Side-chain edits in a minibinder against the sulfurtransferase TusD

The starting design was an 88-residue minibinder modelled against the edge of a β-sheet in TusD. The structures and binding outcomes described here all came from computation, not measurement.

Target: MARFVLSLHTPPSDHDSTQRIIKFAHACLAQGHTIDALFLYQNGIYHASTHFELASDELQIPMHWQQLADKNINLMLCVTAAEKRGLSTSQTGVFTVAGLAEFAMLASDADKWIQFK

Starting design: LAALLNAVAESVEDAAKDLGLDGVVVQDLTDPDRITMEFFRRDGTLAAIARYDARRRLFDVRYDNGATLTVYVRDGRVARVEVRDANQ

A model of the two together, with the target as the first chain:
Amino acid sequence: MARFVLSLHTPPSDHDSTQRIIKFAHACLAQGHTIDALFLYQNGIYHASTHFELASDELQIPMHWQQLADKNINLMLCVTAAEKRGLSTSQTGVFTVAGLAEFAMLASDADKWIQFK
Amino acid sequence: LAALLNAVAESVEDAAKDLGLDGVVVQDLTDPDRITMEFFRRDGTLAAIARYDARRRLFDVRYDNGATLTVYVRDGRVARVEVRDANQ
């Protein structure tokens, strides 16, 4: 059993990296590991936008985030990255607004950190 | 720690932009004196490995083309970066 933290650096339009982190997260938990945090960083903060809508024939990314939240993964977004990109942090769905220092504390207690780009 | 590792990753990627370090970065933090960072391409191939040497306070980086990079750490920050071609 290993403790993981994950970070996602690419936007929802990057379907490859989005699918990779979602598949990894479910497989990781299925193998008996834990994911203490999943942190949206850089362009990844766009996954938390409440104004984002997907076409009906695209990936259903918001449902996948809800599924991960239901499994008690601490879904976080970087306040500084959101501010740099002009995104509101008042309504972020299942994601909690956090600073890099809070993520750093979780990472220092983890066995592995995987950056998805 | 996270700020340092982000800066190290950026240094590794910037030094070898032509190698396609555009995939995941797997970081083993189990032993803080022996941190490793594995840099993958999106096709899943391993492009670089960085290993922390706590005694020397630096990351030794090896790219899959044989080149090396040394990332020196001071006060929890990247202090300098040295590129070395390991070819004979």

The binder's first strand paired with the target's last, with backbone hydrogen bonds from binder V25 to Q115 and Q27 to W113, continued by loop residues L29 and T30 to D111. Binder V24 and V26 rested on target F116 and I114, while A2, L5 and N6 of the first helix covered target W113. Binder E13 and R42 formed salt bridges with target K117 and D14, respectively.

Variant 1. For Q to P at position 27, the model expected binding to fall sharply. In the binder's first strand, Q27 had hydrogen-bonded to and lain against target W113 and Q115. The variant could not be placed reliably, probably because proline lacks the backbone NH used in strand pairing. The edit was dropped.

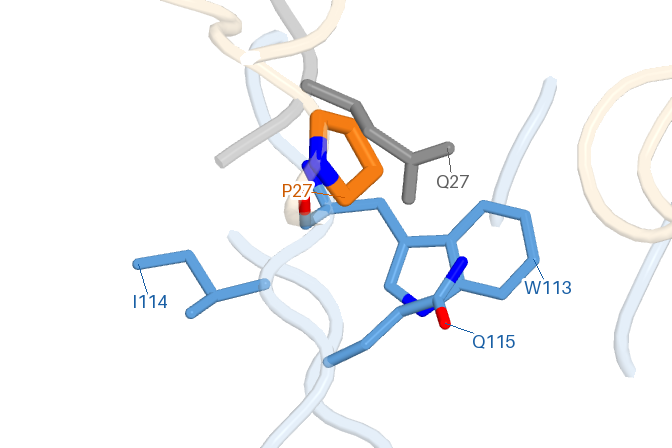
Q to P at position 27, overlaid on the earlier pose, with the old side chain gray, the new one orange and target W113, I114 and Q115 blue. Here and below, any dashes link polar atoms that lie close in one sampled model; only those that persist from model to model count as bonds in the text.

Variant 2. With D to E at position 22 and L to Q at position 29, predicted binding was much worse. Binder loop residue D22 had only grazed target K117, while L29 bonded to the backbone of target D111. No dependable complex emerged. Position 29 may need a nonpolar side chain, but the edits were not separated, and neither was kept.

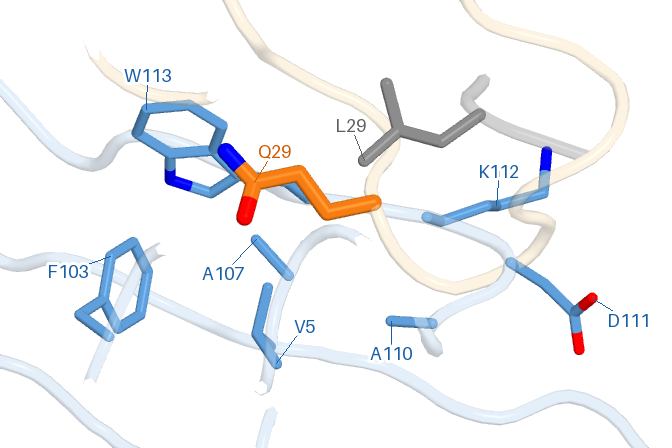
L to Q at position 29, overlaid on the earlier pose, near target A107, D111 and W113.

Variant 3. V to M at position 26 with L to S at position 29 read as a large loss in predicted affinity. The binder's placement became uncertain. The pair removed a strand-favoring valine from target I114 and a leucine from beside target D111; either could have been responsible, and both edits were discarded.

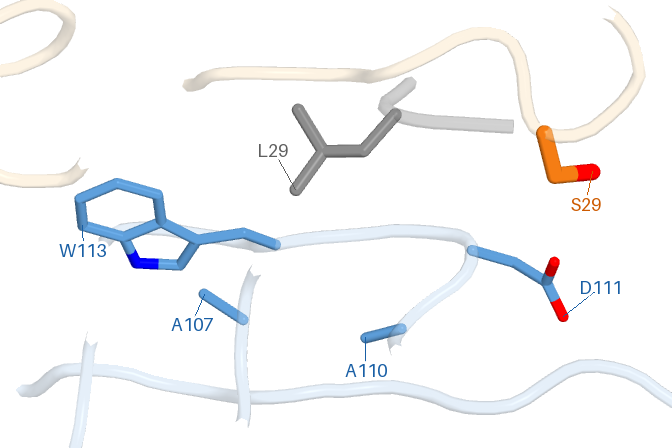
L to S at position 29, overlaid on the earlier pose, near target A110, D111 and W113.

Variant 4. A to S at position 2 with V to Q at position 24, set against the running best, left the running best far ahead in predicted binding. Binder A2 had touched target A104 and W113, and V24 had touched target F116. Polar groups may have suited these nonpolar surfaces poorly, though no trustworthy pose was available to inspect. Neither edit was retained.

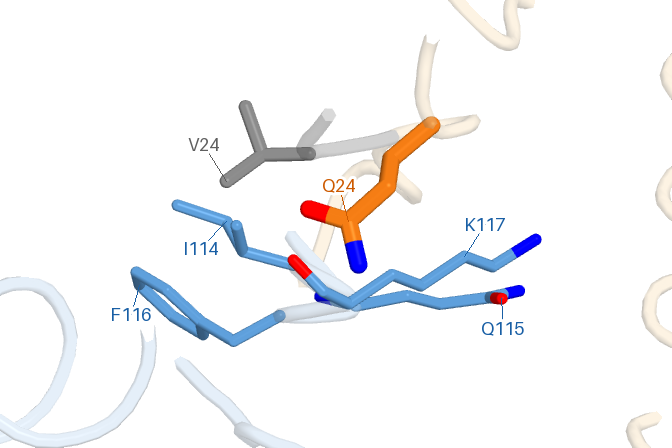
V to Q at position 24, overlaid on the earlier pose, near target I114 and F116.

Variant 5. D to S at position 28 was examined, and predicted binding was greatly diminished. Binder D28, in the first strand, had only brushed target D111 and K112, so its contacts did not explain why the variant found no convincing placement. Aspartate stayed.

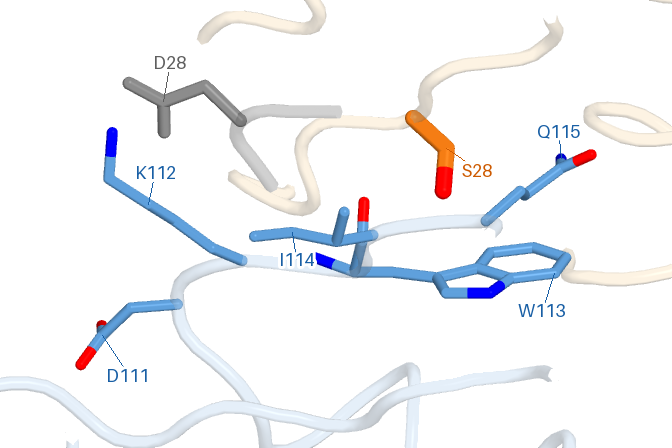
D to S at position 28, overlaid on the earlier pose, near target D111 and K112.

Variant 6. Q to M at position 27 raised predicted affinity relative to the running best. Methionine gave up glutamine's side-chain hydrogen bonds but kept the backbone pairing with target W113 and the packing on W113 and Q115. A flexible nonpolar chain probably suited the tryptophan ring better than an amide did. Elsewhere, binder E10 gained a hydrogen bond to target Q42, and E13 settled against target K117. This became the running best.

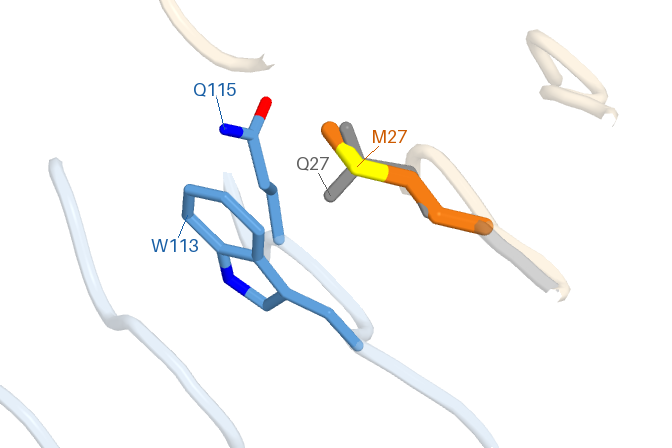
Q to M at position 27, with target W113 and Q115.

Variant 7. For V to M at position 24 with M to R at position 27, the model expected binding to drop steeply. The binder's contacts with target F116, W113 and Q115 gave way to an unreliable pose. A charge beside the tryptophan or a longer chain at position 24 might have been the cause. Both edits were dropped.

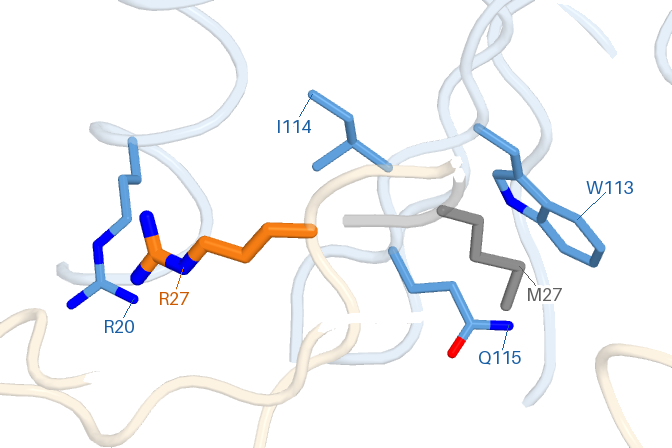
M to R at position 27, overlaid on the earlier pose, near target W113 and Q115.

Variant 8. With D to Y at position 28 and L to K at position 29, the binder was predicted to bind far worse. In the running best, binder D28 formed a salt bridge with target K112, whereas tyrosine hardly reached it. Binder K29 bonded to the backbone of target S108, and positions 29 and 30 both lost their backbone bonds to target D111. This end of the pairing had apparently loosened, despite a new contact between binder V24 and target I114. Neither edit was kept.

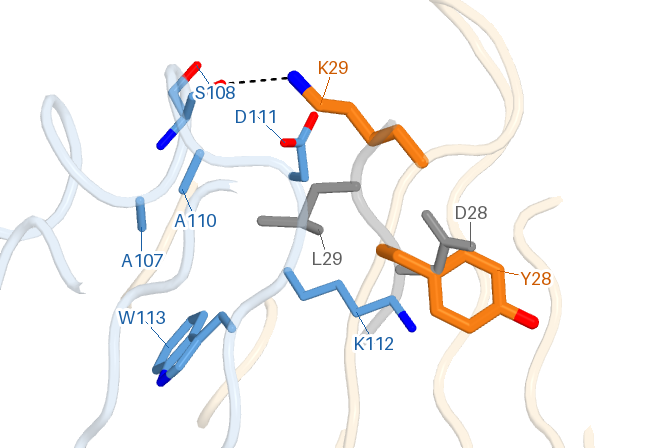
D to Y at position 28 and L to K at position 29, with target S108, D111 and K112.

Variant 9. A to V at position 2 with N to L at position 6 read as a gain in predicted affinity. In the binder's first helix, V2 kept alanine's contacts with target A104 and W113 and added F103. L6 traded asparagine's hydrogen bond to target Q115 for packing on Y41, L100 and W113. Fuller coverage of this hydrophobic patch probably outweighed the lost polar contacts, which included binder E10's bond to target Q42. The two edits were carried forward together.

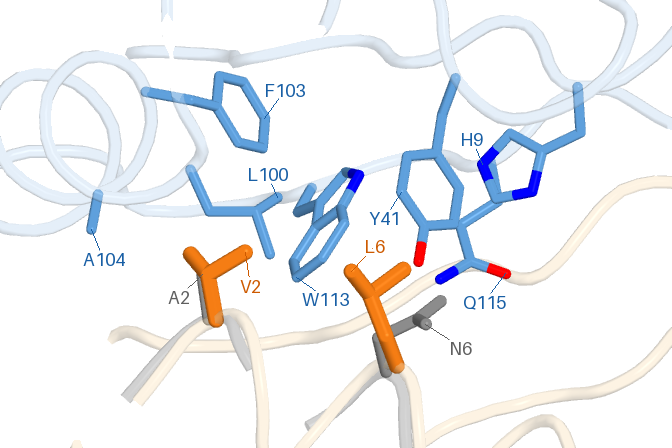
A to V at position 2 and N to L at position 6, with target Y41, L100, F103 and W113.

Variant 10. A to S at position 3 with E to D at position 13 roughly tied with the running best in predicted binding. Binder A3 had no lasting target contact, and serine merely skimmed target L100. The shorter acid at position 13 still formed the salt bridge with target K117, suggesting that charge mattered more than length. The running best stood.

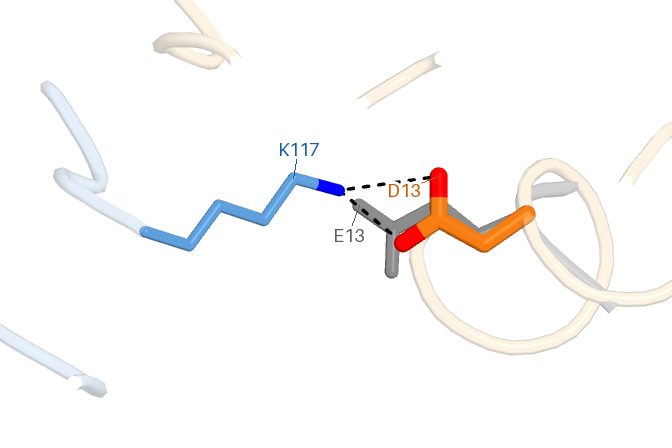
E to D at position 13, with target K117.

Variant 11. G to D at position 23 with R to Q at position 42 was examined, and predicted binding was diminished. Binder R42 had formed salt bridges with target D14 and D16 and hydrogen bonds with R20 and K117; glutamine made only a hydrogen bond to D16. Binder D23 gained a salt bridge with target R20 and a backbone bond to K117, which perhaps could not offset the loss of arginine. Both edits were discarded.

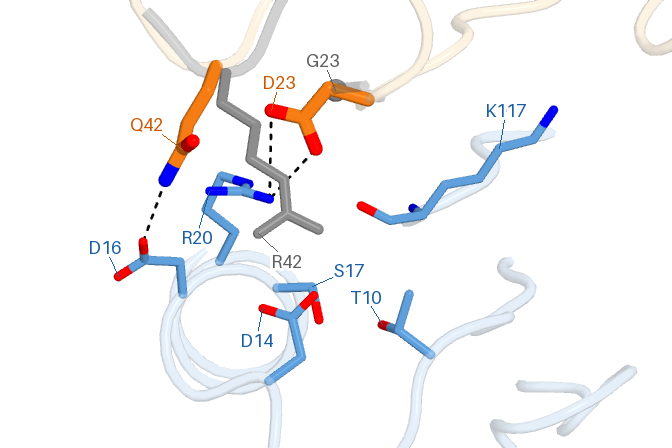
G to D at position 23 and R to Q at position 42, with target D14, D16, R20 and K117.

Variant 12. M to F at position 27 neither raised nor lowered predicted affinity appreciably. Phenylalanine kept the backbone bond and packing with target W113 but lost Q115, while binder V2 and L29 picked up target L100 and A107. Either large nonpolar side chain seemed to serve here, and methionine was retained.

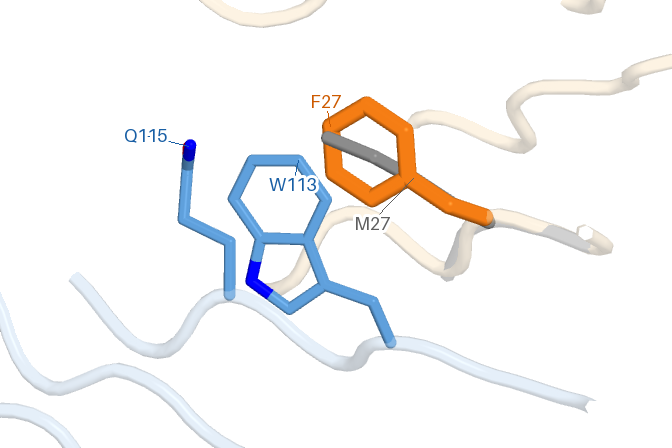
M to F at position 27, with target W113 and Q115.

Variant 13. For V to A at position 24, the model expected binding to hold. Alanine no longer lay against target F116, and binder T30 and R42 lost backbone hydrogen bonds to target D111 and R20. These contacts appeared dispensable in this setting, but valine stayed.

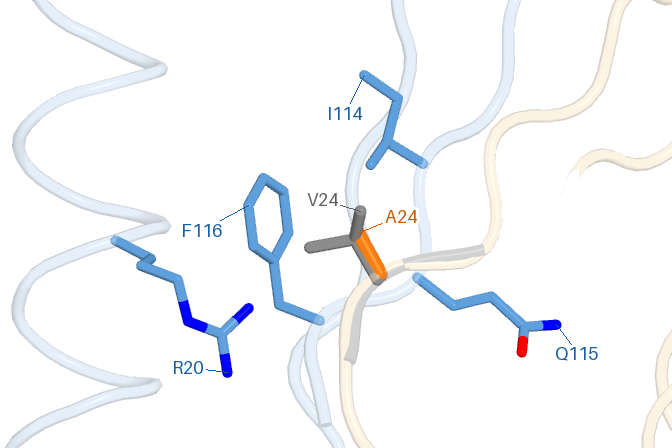
V to A at position 24, with target R20, I114, Q115 and F116.

Variant 14. With G to F at position 23 and L to M at position 29, predicted binding was worse. Binder F23 gained a backbone bond to target K117, and M29 kept its bond to target D111 while packing along A110 through W113. The added contacts did not explain the decline, and neither edit was kept.

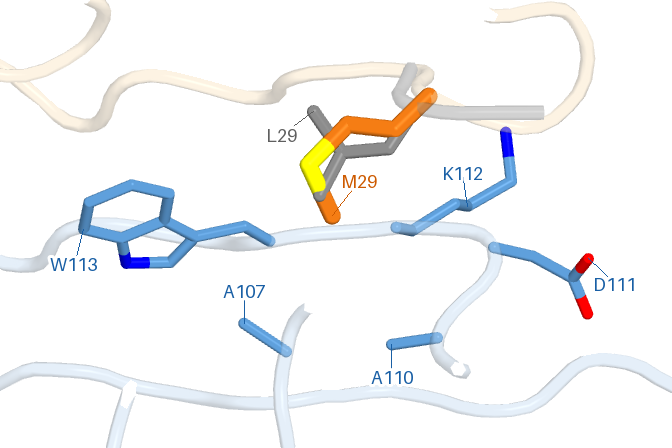
L to M at position 29, with target A110, D111, K112 and W113.

Variant 15. L to V at position 29 read as no real difference in predicted affinity. Valine preserved the backbone bond to target D111 and nestled against A110, D111 and K112. Binder T30 gained hydrogen bonds to D111, while V26 lost touch with target I114. A smaller branched aliphatic residue seemed adequate, and leucine remained.

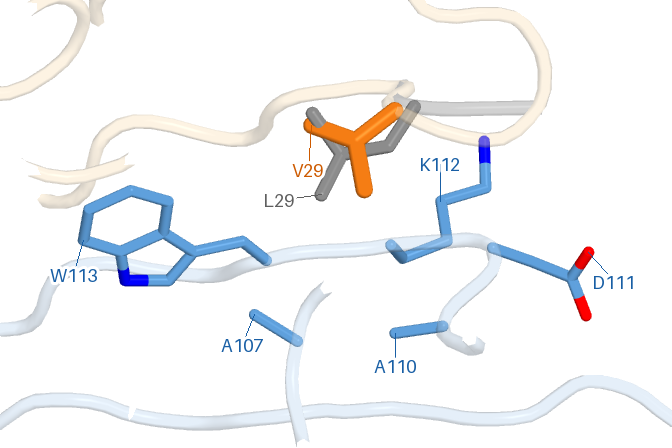
L to V at position 29, with target A110, D111 and K112.

Variant 16. L to D at position 1 with T to R at position 30, set against the running best, gave the variant the advantage in predicted binding. Binder position 1 made no persistent target contact before or after. R30 lay against target D111 in place of threonine's backbone bond. Opposite charges may have helped, although no salt bridge appeared, and aspartate may have stabilized the start of the binder's helix. Both edits were carried forward, with their separate contributions unknown.

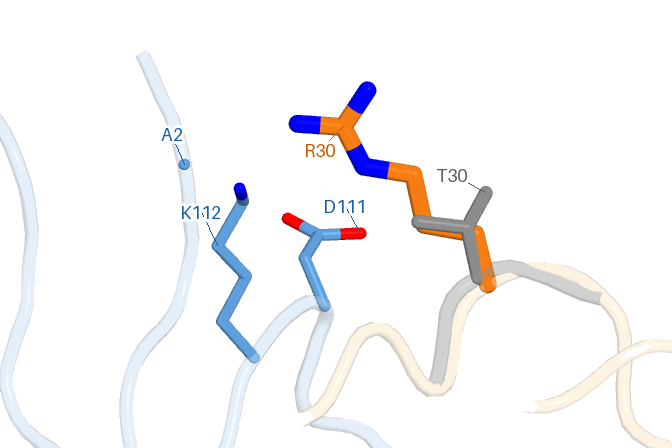
T to R at position 30, with target A2, D111 and K112.

Variant 17. E to W at position 13 with V to A at position 24 was examined, and predicted binding was reduced. Tryptophan lay against target K117 but could not form a salt bridge, although binder E10 took up one instead. Binder A24 scarcely reached target F116. Since that edit alone had been neutral in an earlier background, the tryptophan was the likelier cause. Neither was retained.

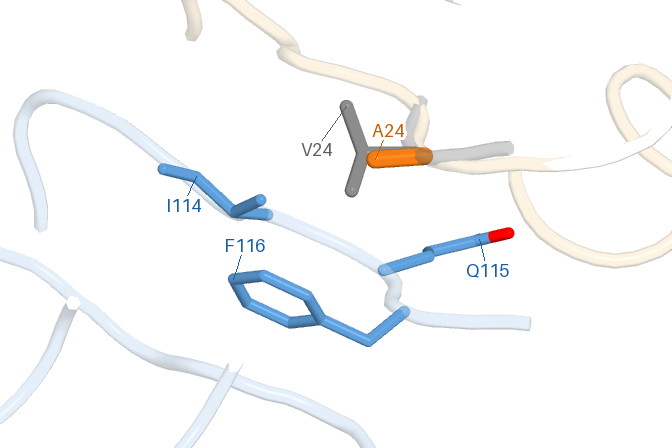
V to A at position 24, with target I114, Q115 and F116.

Variant 18. L to F at position 29 lowered predicted affinity relative to the running best. Phenylalanine kept the backbone bond to target D111 and added packing on A110, K112 and W113, so lost contacts were not the explanation. The rigid ring may have fitted this loop less comfortably than leucine or valine. Leucine was kept.

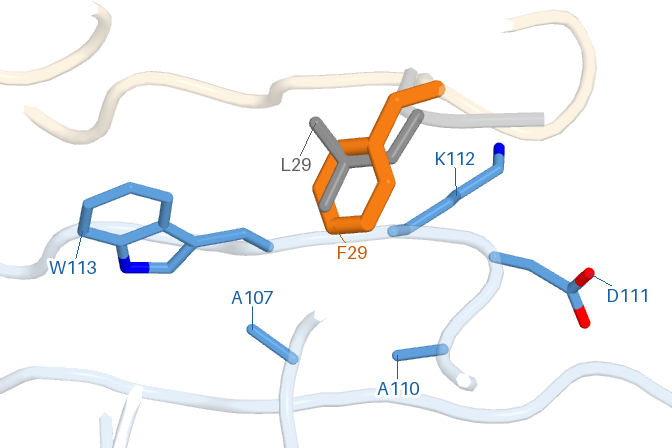
L to F at position 29, with target A110, D111, K112 and W113.

The best design overall was variant 16, which carried binder D1, V2, L6, M27 and R30. It had a confidently modelled interface and was predicted to bind far better than the starting design.

Final design: DVALLLAVAESVEDAAKDLGLDGVVVMDLRDPDRITMEFFRRDGTLAAIARYDARRRLFDVRYDNGATLTVYVRDGRVARVEVRDANQ

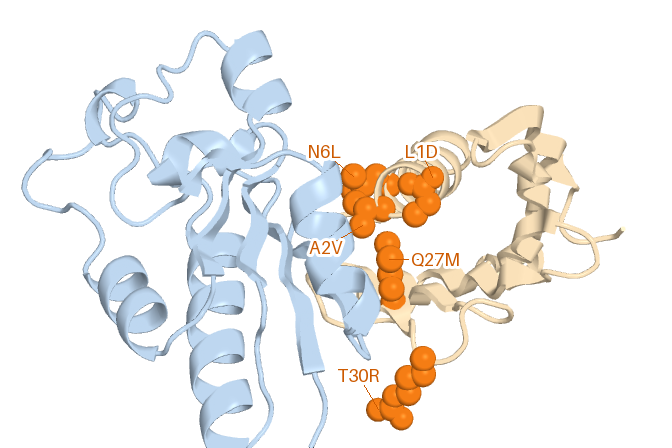
The whole final complex, with the target pale blue, the binder pale orange and side chains that differ from the start as orange spheres.

The predictions favored a binder strand paired with target D111, W113 and Q115 through the backbone at positions 29, 27 and 25, with valines at 24 and 26 facing target F116 and I114, although alanine sufficed at 24. Around target W113 they favored nonpolar side chains: methionine or phenylalanine at binder position 27, leucine at 5, and valine at 2 together with leucine at 6, extending to target Y41, L100 and F103. Binder position 29 suited leucine or valine. At the margins, the favored designs kept an acid at 13 for target K117, aspartate at 28 near target K112 and arginine at 42 for target D14 and D16, and gained arginine at 30 alongside aspartate at 1.

The predictions disfavored proline at binder position 27, serine at 28 and phenylalanine at 29. Polar or charged replacements at 24, 27 and 29, and replacement of G23, also fared badly, though only in combination with other edits. Extra contacts alone did not reliably improve predicted binding.